Shaping a nanobody against a HigA antidote protein

The starting design is a nanobody that rests all three CDR loops on a largely helical surface of its target, a HigA family addiction module antidote protein from Bacteroidota. Every structure and binding effect described here comes from computation, not measurement.

Target sequence: MSKAKKTADEMIPGDLIHPGEILADELAARKMTQQALADEMQMSKSEISLLVNGHRNITPVLAVGLENVLGIDAEFWMNLQIRHDIDKVRKKMQNAIDKANISTDRKQKLKRLTA

Starting nanobody: EVQLVESGGGLVQAGDSLRLSCTASGRTRRLYQMAWFRQAPGKEREFVSVINTIFRRTDYADSVRGRFSISADSAKNTVYLQMNSLKPEDTAVYYCAVITNLRAPLGYNEEEYAHWGQGTQVTVSS

The predicted pose of the binder on its target:
């Protein structure tokens, strides 16, 4: 398999999945507007927009609110946020390794240690 | 309504490979969690493999671990099952299934899956 691949197919592209993307998908599936969600959560549409666009993290308070309105476990939202935060750090570390002026062999060793 | 269509089944010799595809159509969201199950003649349907694309997790039944590989192409709403080193005991109708509710835990039980394909026959001769 080529570098860093974990499956029989190509690795899923390295783009981070932001929690806001998943929330946007769910609202679309329910045909629910951001304004409607804002009303149910007693928040402004601007606050919901920041969440959906990925400019605001899902906190435990927000996760409980989403559970109450959407029926999706708060733990799901918190796991999604944690996964995003960790992946963001790992991507930053891998990018730094890729830019280092060292051999390809050493880059691959470092990627295994920091994965 | 989600519709799932499996393809890629057939008759092969022991040791051969096959790749199954399952395409979702209708009002589908991004693929979240999809699984393959199989049913051999006279047996109950059993779990084969599962993928959760949100958390990038996969798992396999012990009987296929190391031989089968599950993957997904979200742009095509398609899940694949690569089956290598096929054995006669892999002979079955293979079904894909999807969970449309957002959840983190992997689903191993058929009761957790709301939508099912029609199945595709895989026959492995010795």

Residues are numbered sequentially along each chain, without an antibody scheme. In CDR1, Arg29 and Arg30 form salt bridges with target Glu26 and Glu21, while Tyr32 lies against target Ile22 and hydrogen bonds to Asp25. Ile54 and Phe55 of CDR2 join Leu102 of CDR3 on a hydrophobic patch around target Phe76. The binder's Arg56 pairs with target Asp87, close to the target's positively charged Arg83.

Q: What happens on changing Ile54 to Met and Arg56 to Gln?

A: Predicted binding is much weaker, with no reliable placement on the target. Ile54 had covered target Ile22 and Phe76, and Arg56 had paired with target Asp87. A more flexible hydrophobic side chain, the missing charge, or both could be responsible.

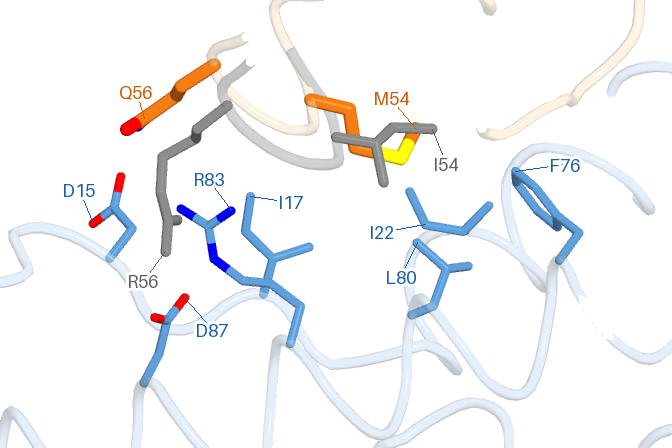
Ile54 to Met and Arg56 to Gln near target Phe76 and Asp87, with old side chains gray, new ones orange and target residues blue. In every panel, a dashed line is a polar contact in that particular model; the text follows the consensus of the predictions, so the two can differ.

Q: What about Tyr32 to Val with Arg56 to Tyr?

A: The pair is predicted to be tolerated, without gain, so the starting design remains the current lead. Val32 loses the tyrosine's contacts, and Tyr56 leaves target Arg83 and Asp87 for Glu10. The binder shifts, which may compensate for those losses.

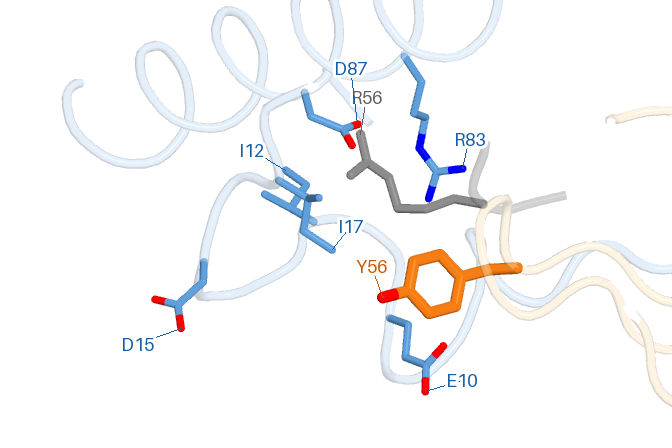
Arg56 to Tyr, with target Glu10, Arg83 and Asp87.

Q: How do Thr53 to Ile and Arg56 to Lys fare?

A: This variant is expected to be a far weaker binder, and no convincing complex emerges. Thr53 had no steady target contact. Lysine keeps the charge at 56 but may not reproduce arginine's pairing with target Asp87, though the isoleucine could equally be at fault.

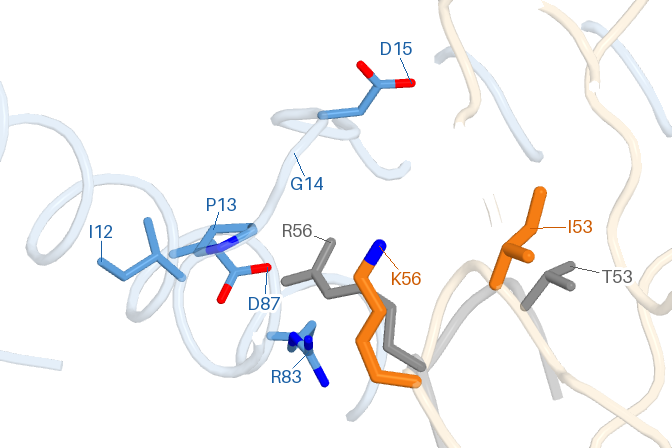
Thr53 to Ile and Arg56 to Lys, with target Asp15, Arg83 and Asp87.

Q: What do Leu102 to Pro and Asn109 to Gly do?

A: They are expected to enhance affinity, and both enter the current lead. Pro102 keeps leucine's contacts with target Glu26, Ile72 and Phe76 but releases Ile22. As the binder shifts, its Arg30 leaves target Glu21 and settles against Ile22, and Tyr32 moves its hydrogen bond from target Asp25 to Glu26. Proline may stiffen CDR3 usefully, although Gly109, which has no steady target contact, could also reshape the loop.

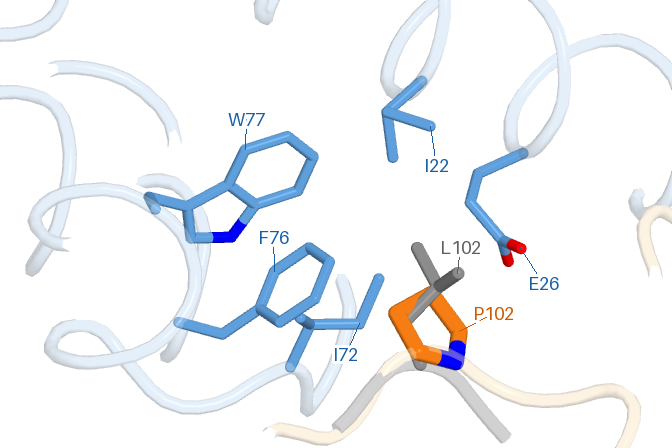
Leu102 to Pro, with target Ile22, Glu26, Ile72 and Phe76.

Q: What follows from Met34 to Val, Phe55 to Leu and Thr100 to Gln?

A: The calculation disfavors this variant. Phe55 had lain against target Phe76, Asn79 and Leu80, whereas none of the new residues holds a steady contact. The binder moves, returning Arg30 to target Glu21 and Tyr32 to target Asp25. Position 34 usually faces a nanobody's core, so valine might alter the support beneath the loops.

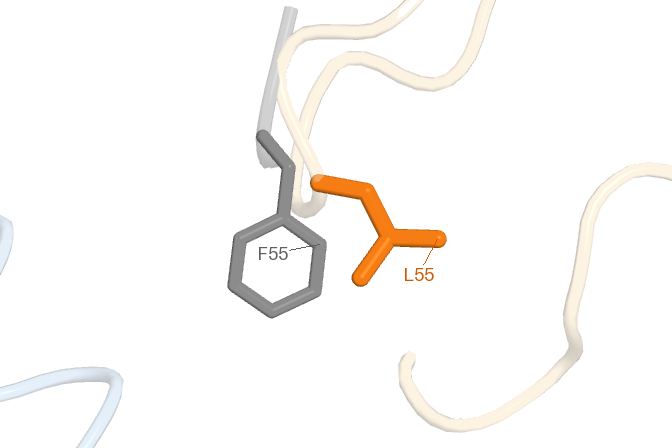
Phe55 to Leu, with the old binder superimposed on the new pose.

Q: And Arg29 to Leu, Phe55 to Gln and Thr100 to Lys?

A: Together they are predicted to be severely damaging, leaving no dependable pose. Leucine cannot form Arg29's salt bridge with target Glu26, and glutamine puts a polar group where Phe55 covered hydrophobic surface. Thr100 had only grazed target Glu26. The three effects cannot be separated.

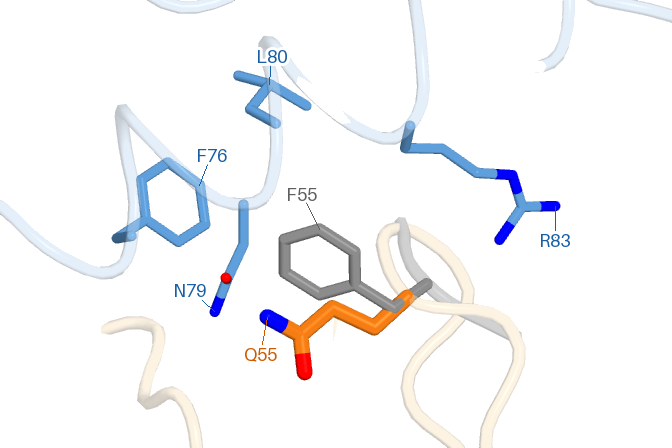
Phe55 to Gln, overlaid on the earlier pose beside target Phe76, Asn79, Leu80 and Arg83.

Q: How does the design respond to Arg30 to Lys and Pro102 to Ser?

A: Predicted binding is far weaker, and the binder cannot be placed with confidence. Its Arg30 had rested on target Ile22 and paired with Asp25. Lysine lacks arginine's broad, flat charged group, and serine offers less nonpolar surface than proline to target Ile72 and Phe76. Either could matter.

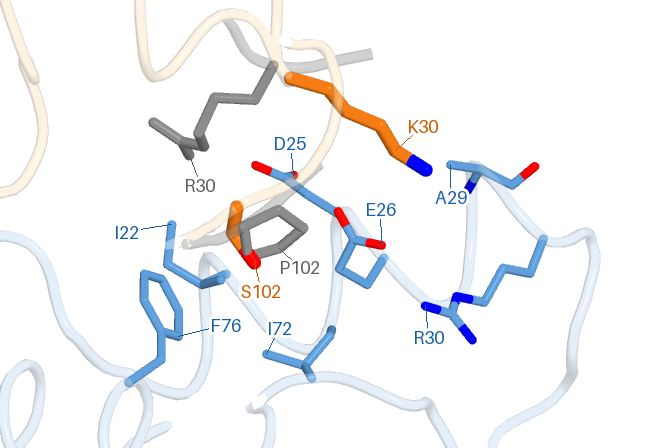
Arg30 to Lys and Pro102 to Ser, overlaid on the earlier pose near target Ile22, Asp25, Ile72 and Phe76.

Q: What is the effect of Tyr32 to Phe?

A: It is expected to reduce affinity sharply, and no reliable complex results. Phenylalanine keeps the ring that met target Ile22 but lacks the hydroxyl that bonded to target Glu26, suggesting this bond matters in the current lead. Valine was tolerated here earlier, but alongside Tyr56 and before the bond had moved to Glu26.

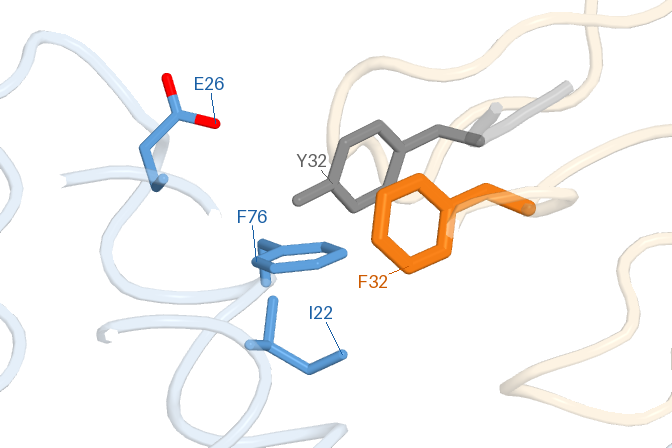
Tyr32 to Phe, with target Ile22, Glu26 and Phe76.

Q: What comes of Tyr32 to Met, Thr100 to Gly and Pro102 to Val?

A: The combination is strongly disfavored by the calculation, which finds no trustworthy pose. Methionine also lacks the hydroxyl for target Glu26. Adding glycine while removing proline may further loosen CDR3 over target Ile72 and Phe76.

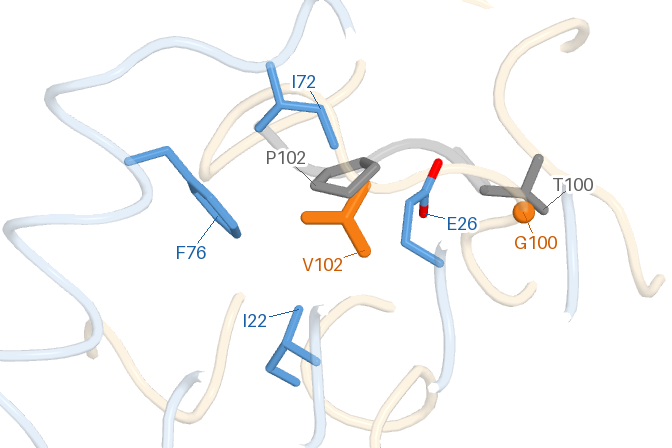
Pro102 to Val and Thr100 to Gly, with target Glu26, Ile72 and Phe76.

Q: What about Phe55 to Leu, Thr100 to Gln and Asn101 to Val?

A: This variant is expected to be a stronger binder and becomes the current lead. Leu55 retains the contacts with target Phe76, Asn79 and Leu80, though a backbone hydrogen bond to Arg83 goes. Gln100 only brushes target Glu26, and Val101 has no steady contact. In the shifted pose, the binder's Ala104 meets target Glu75 and Phe76 and gains a backbone hydrogen bond to Asp73. Leu55 and Gln100 also appeared in the disfavored Val34 variant, so the difference lies in keeping Met34, adding Val101, or both.

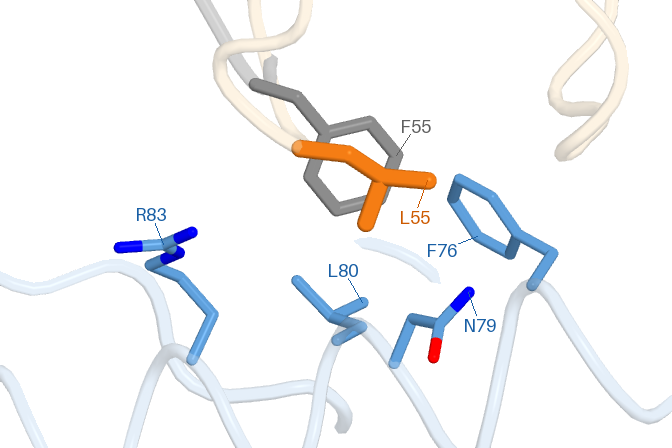
Phe55 to Leu, with target Phe76, Asn79, Leu80 and Arg83.

Q: What does Glu112 to Asp do?

A: Predicted binding is essentially unchanged, and the substitution is not kept. The pose shifts, but neither acidic residue steadily engages the target from this part of CDR3.

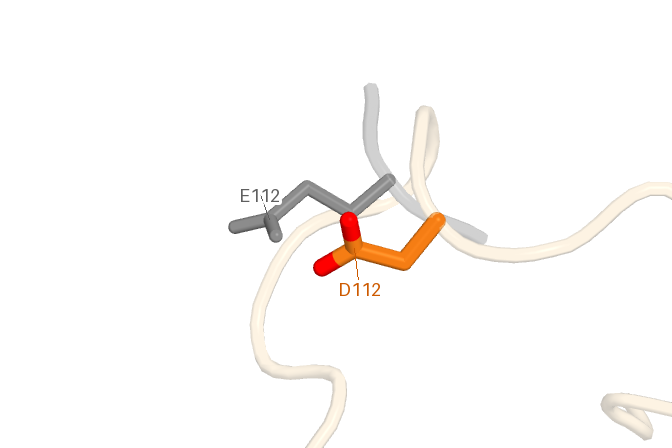
Glu112 to Asp, with no target residue close enough to show.

Q: How does Leu31 to Trp fare?

A: It is predicted to be highly damaging, with no credible binding pose. Leu31 had no steady target contact, so lost contacts do not explain this. The bulky ring might disturb CDR1 between Arg30 and Tyr32.

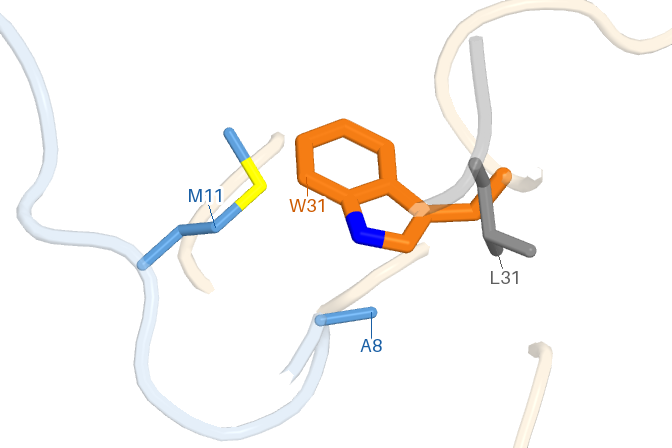
Leu31 to Trp, overlaid on the earlier pose near target Ala8 and Met11.

Q: And Leu31 to Tyr?

A: The result is expected to be a much weaker binder, again without a reliable pose. Two aromatic replacements behaving alike suggest that leucine's size or shape helps organize CDR1.

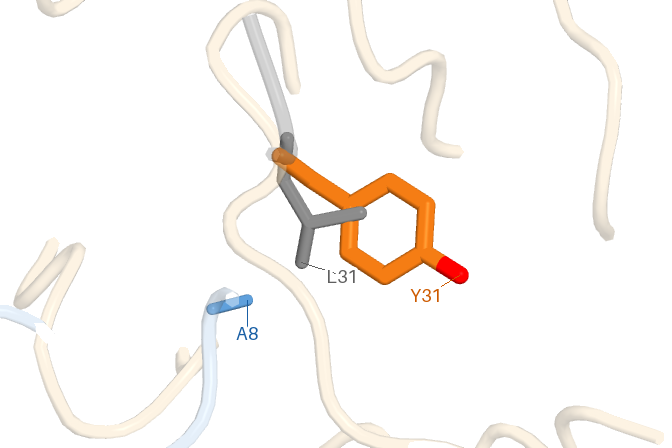
Leu31 to Tyr, overlaid on the earlier pose near target Ala8.

Q: What happens with Asn52 to Asp?

A: The substitution is predicted to be advantageous and joins the current lead. Neither residue steadily contacts the target, but the binder shifts and its Ala104 now also rests against target Asp73. Aspartate adds negative charge with little change in shape and might adjust CDR2, though the contacts leave the cause open.

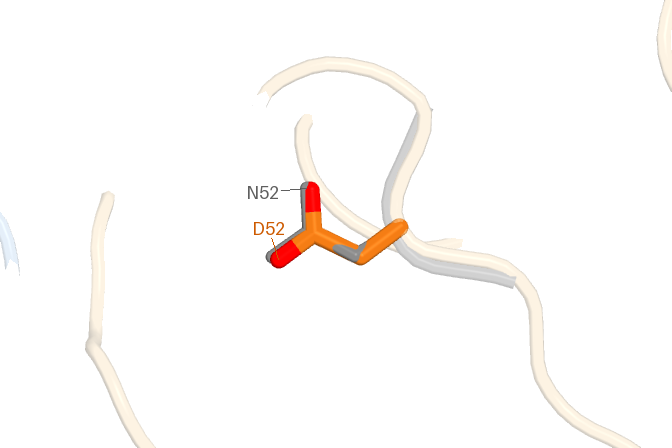
Asn52 to Asp, with the old binder superimposed on the new pose.

Q: What is the effect of Glu110 to Pro?

A: It is predicted to be tolerated but brings no benefit, so Glu110 stays. The pose shifts, and neither residue holds a target contact. This stretch of CDR3 apparently accepts both a lost charge and a constrained backbone.

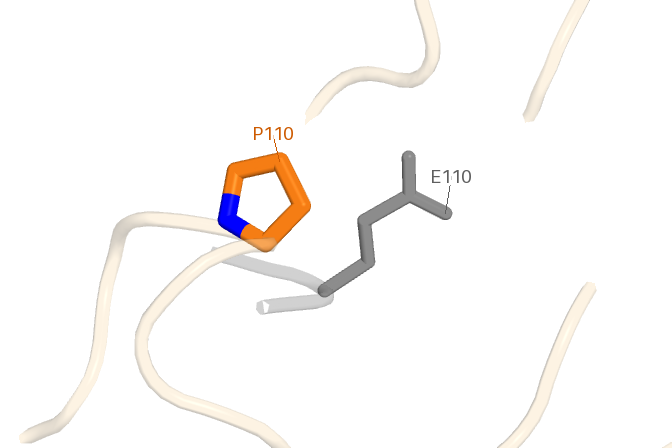
Glu110 to Pro, with no target residue close enough to show.

Q: How do Ile51 to Asn, Thr53 to Asp and Arg56 to Phe fare?

A: Predicted binding is weaker, and the current lead stands. In a shifted pose, Asn51 loses isoleucine's contact with target Met11, and Asp53 finds no steady partner. Phe56 still touches target Arg83 but gives up arginine's salt bridge with Asp87 and hydrogen bond to the backbone of Asp15. These losses may outweigh any relief from repulsion by Arg83.

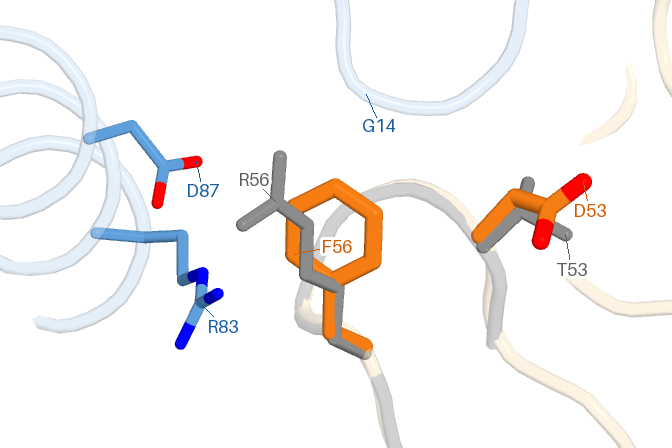
Arg56 to Phe and Thr53 to Asp near target Arg83 and Asp87, with the old binder superimposed on the new pose.

The best design overall carries Asn52 to Asp, Phe55 to Leu, Thr100 to Gln, Asn101 to Val, Leu102 to Pro and Asn109 to Gly. Its predicted binding is far stronger than the starting design's, although confidence in the modelled interface is moderate.

Final nanobody: EVQLVESGGGLVQAGDSLRLSCTASGRTRRLYQMAWFRQAPGKEREFVSVIDTILRRTDYADSVRGRFSISADSAKNTVYLQMNSLKPEDTAVYYCAVIQVPRAPLGYGEEEYAHWGQGTQVTVSS

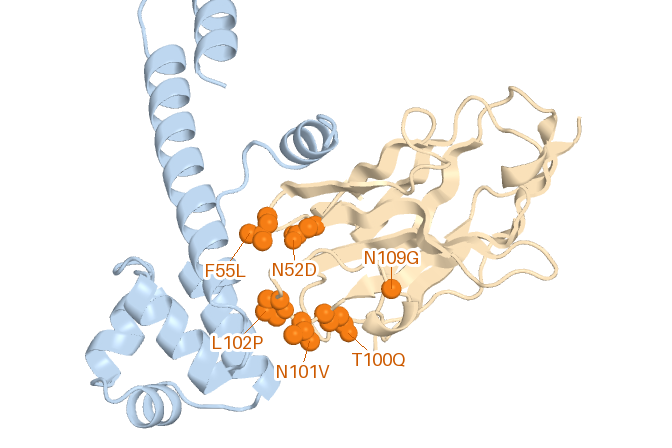
The final complex, with the target pale blue, the binder pale orange and side chains that differ from the start as orange spheres.

The predictions favor a binder that surrounds target Phe76 with nonpolar side chains, here Ile54, Leu55, Pro102 and Ala104, the last adding a backbone hydrogen bond to target Asp73. Around that center they favor polar partners for the target's acidic residues: arginine at 30 for Asp25, tyrosine at 32 for Glu26, and arginine at 56 for Asp87. The binder's Arg30 and Tyr32 also cover target Ile22, while Ile51 reaches target Met11. Among these positions, only 32 is changed on its own, so the other preferences are less certain.

Away from direct contact, the predictions favor aspartate at binder position 52 and leucine over bulky aromatics at 31. They argue against removing the Tyr32 hydroxyl once it engages target Glu26 and, more tentatively, against polar side chains at 55 or 102 and lysine in place of arginine at 30 or 56.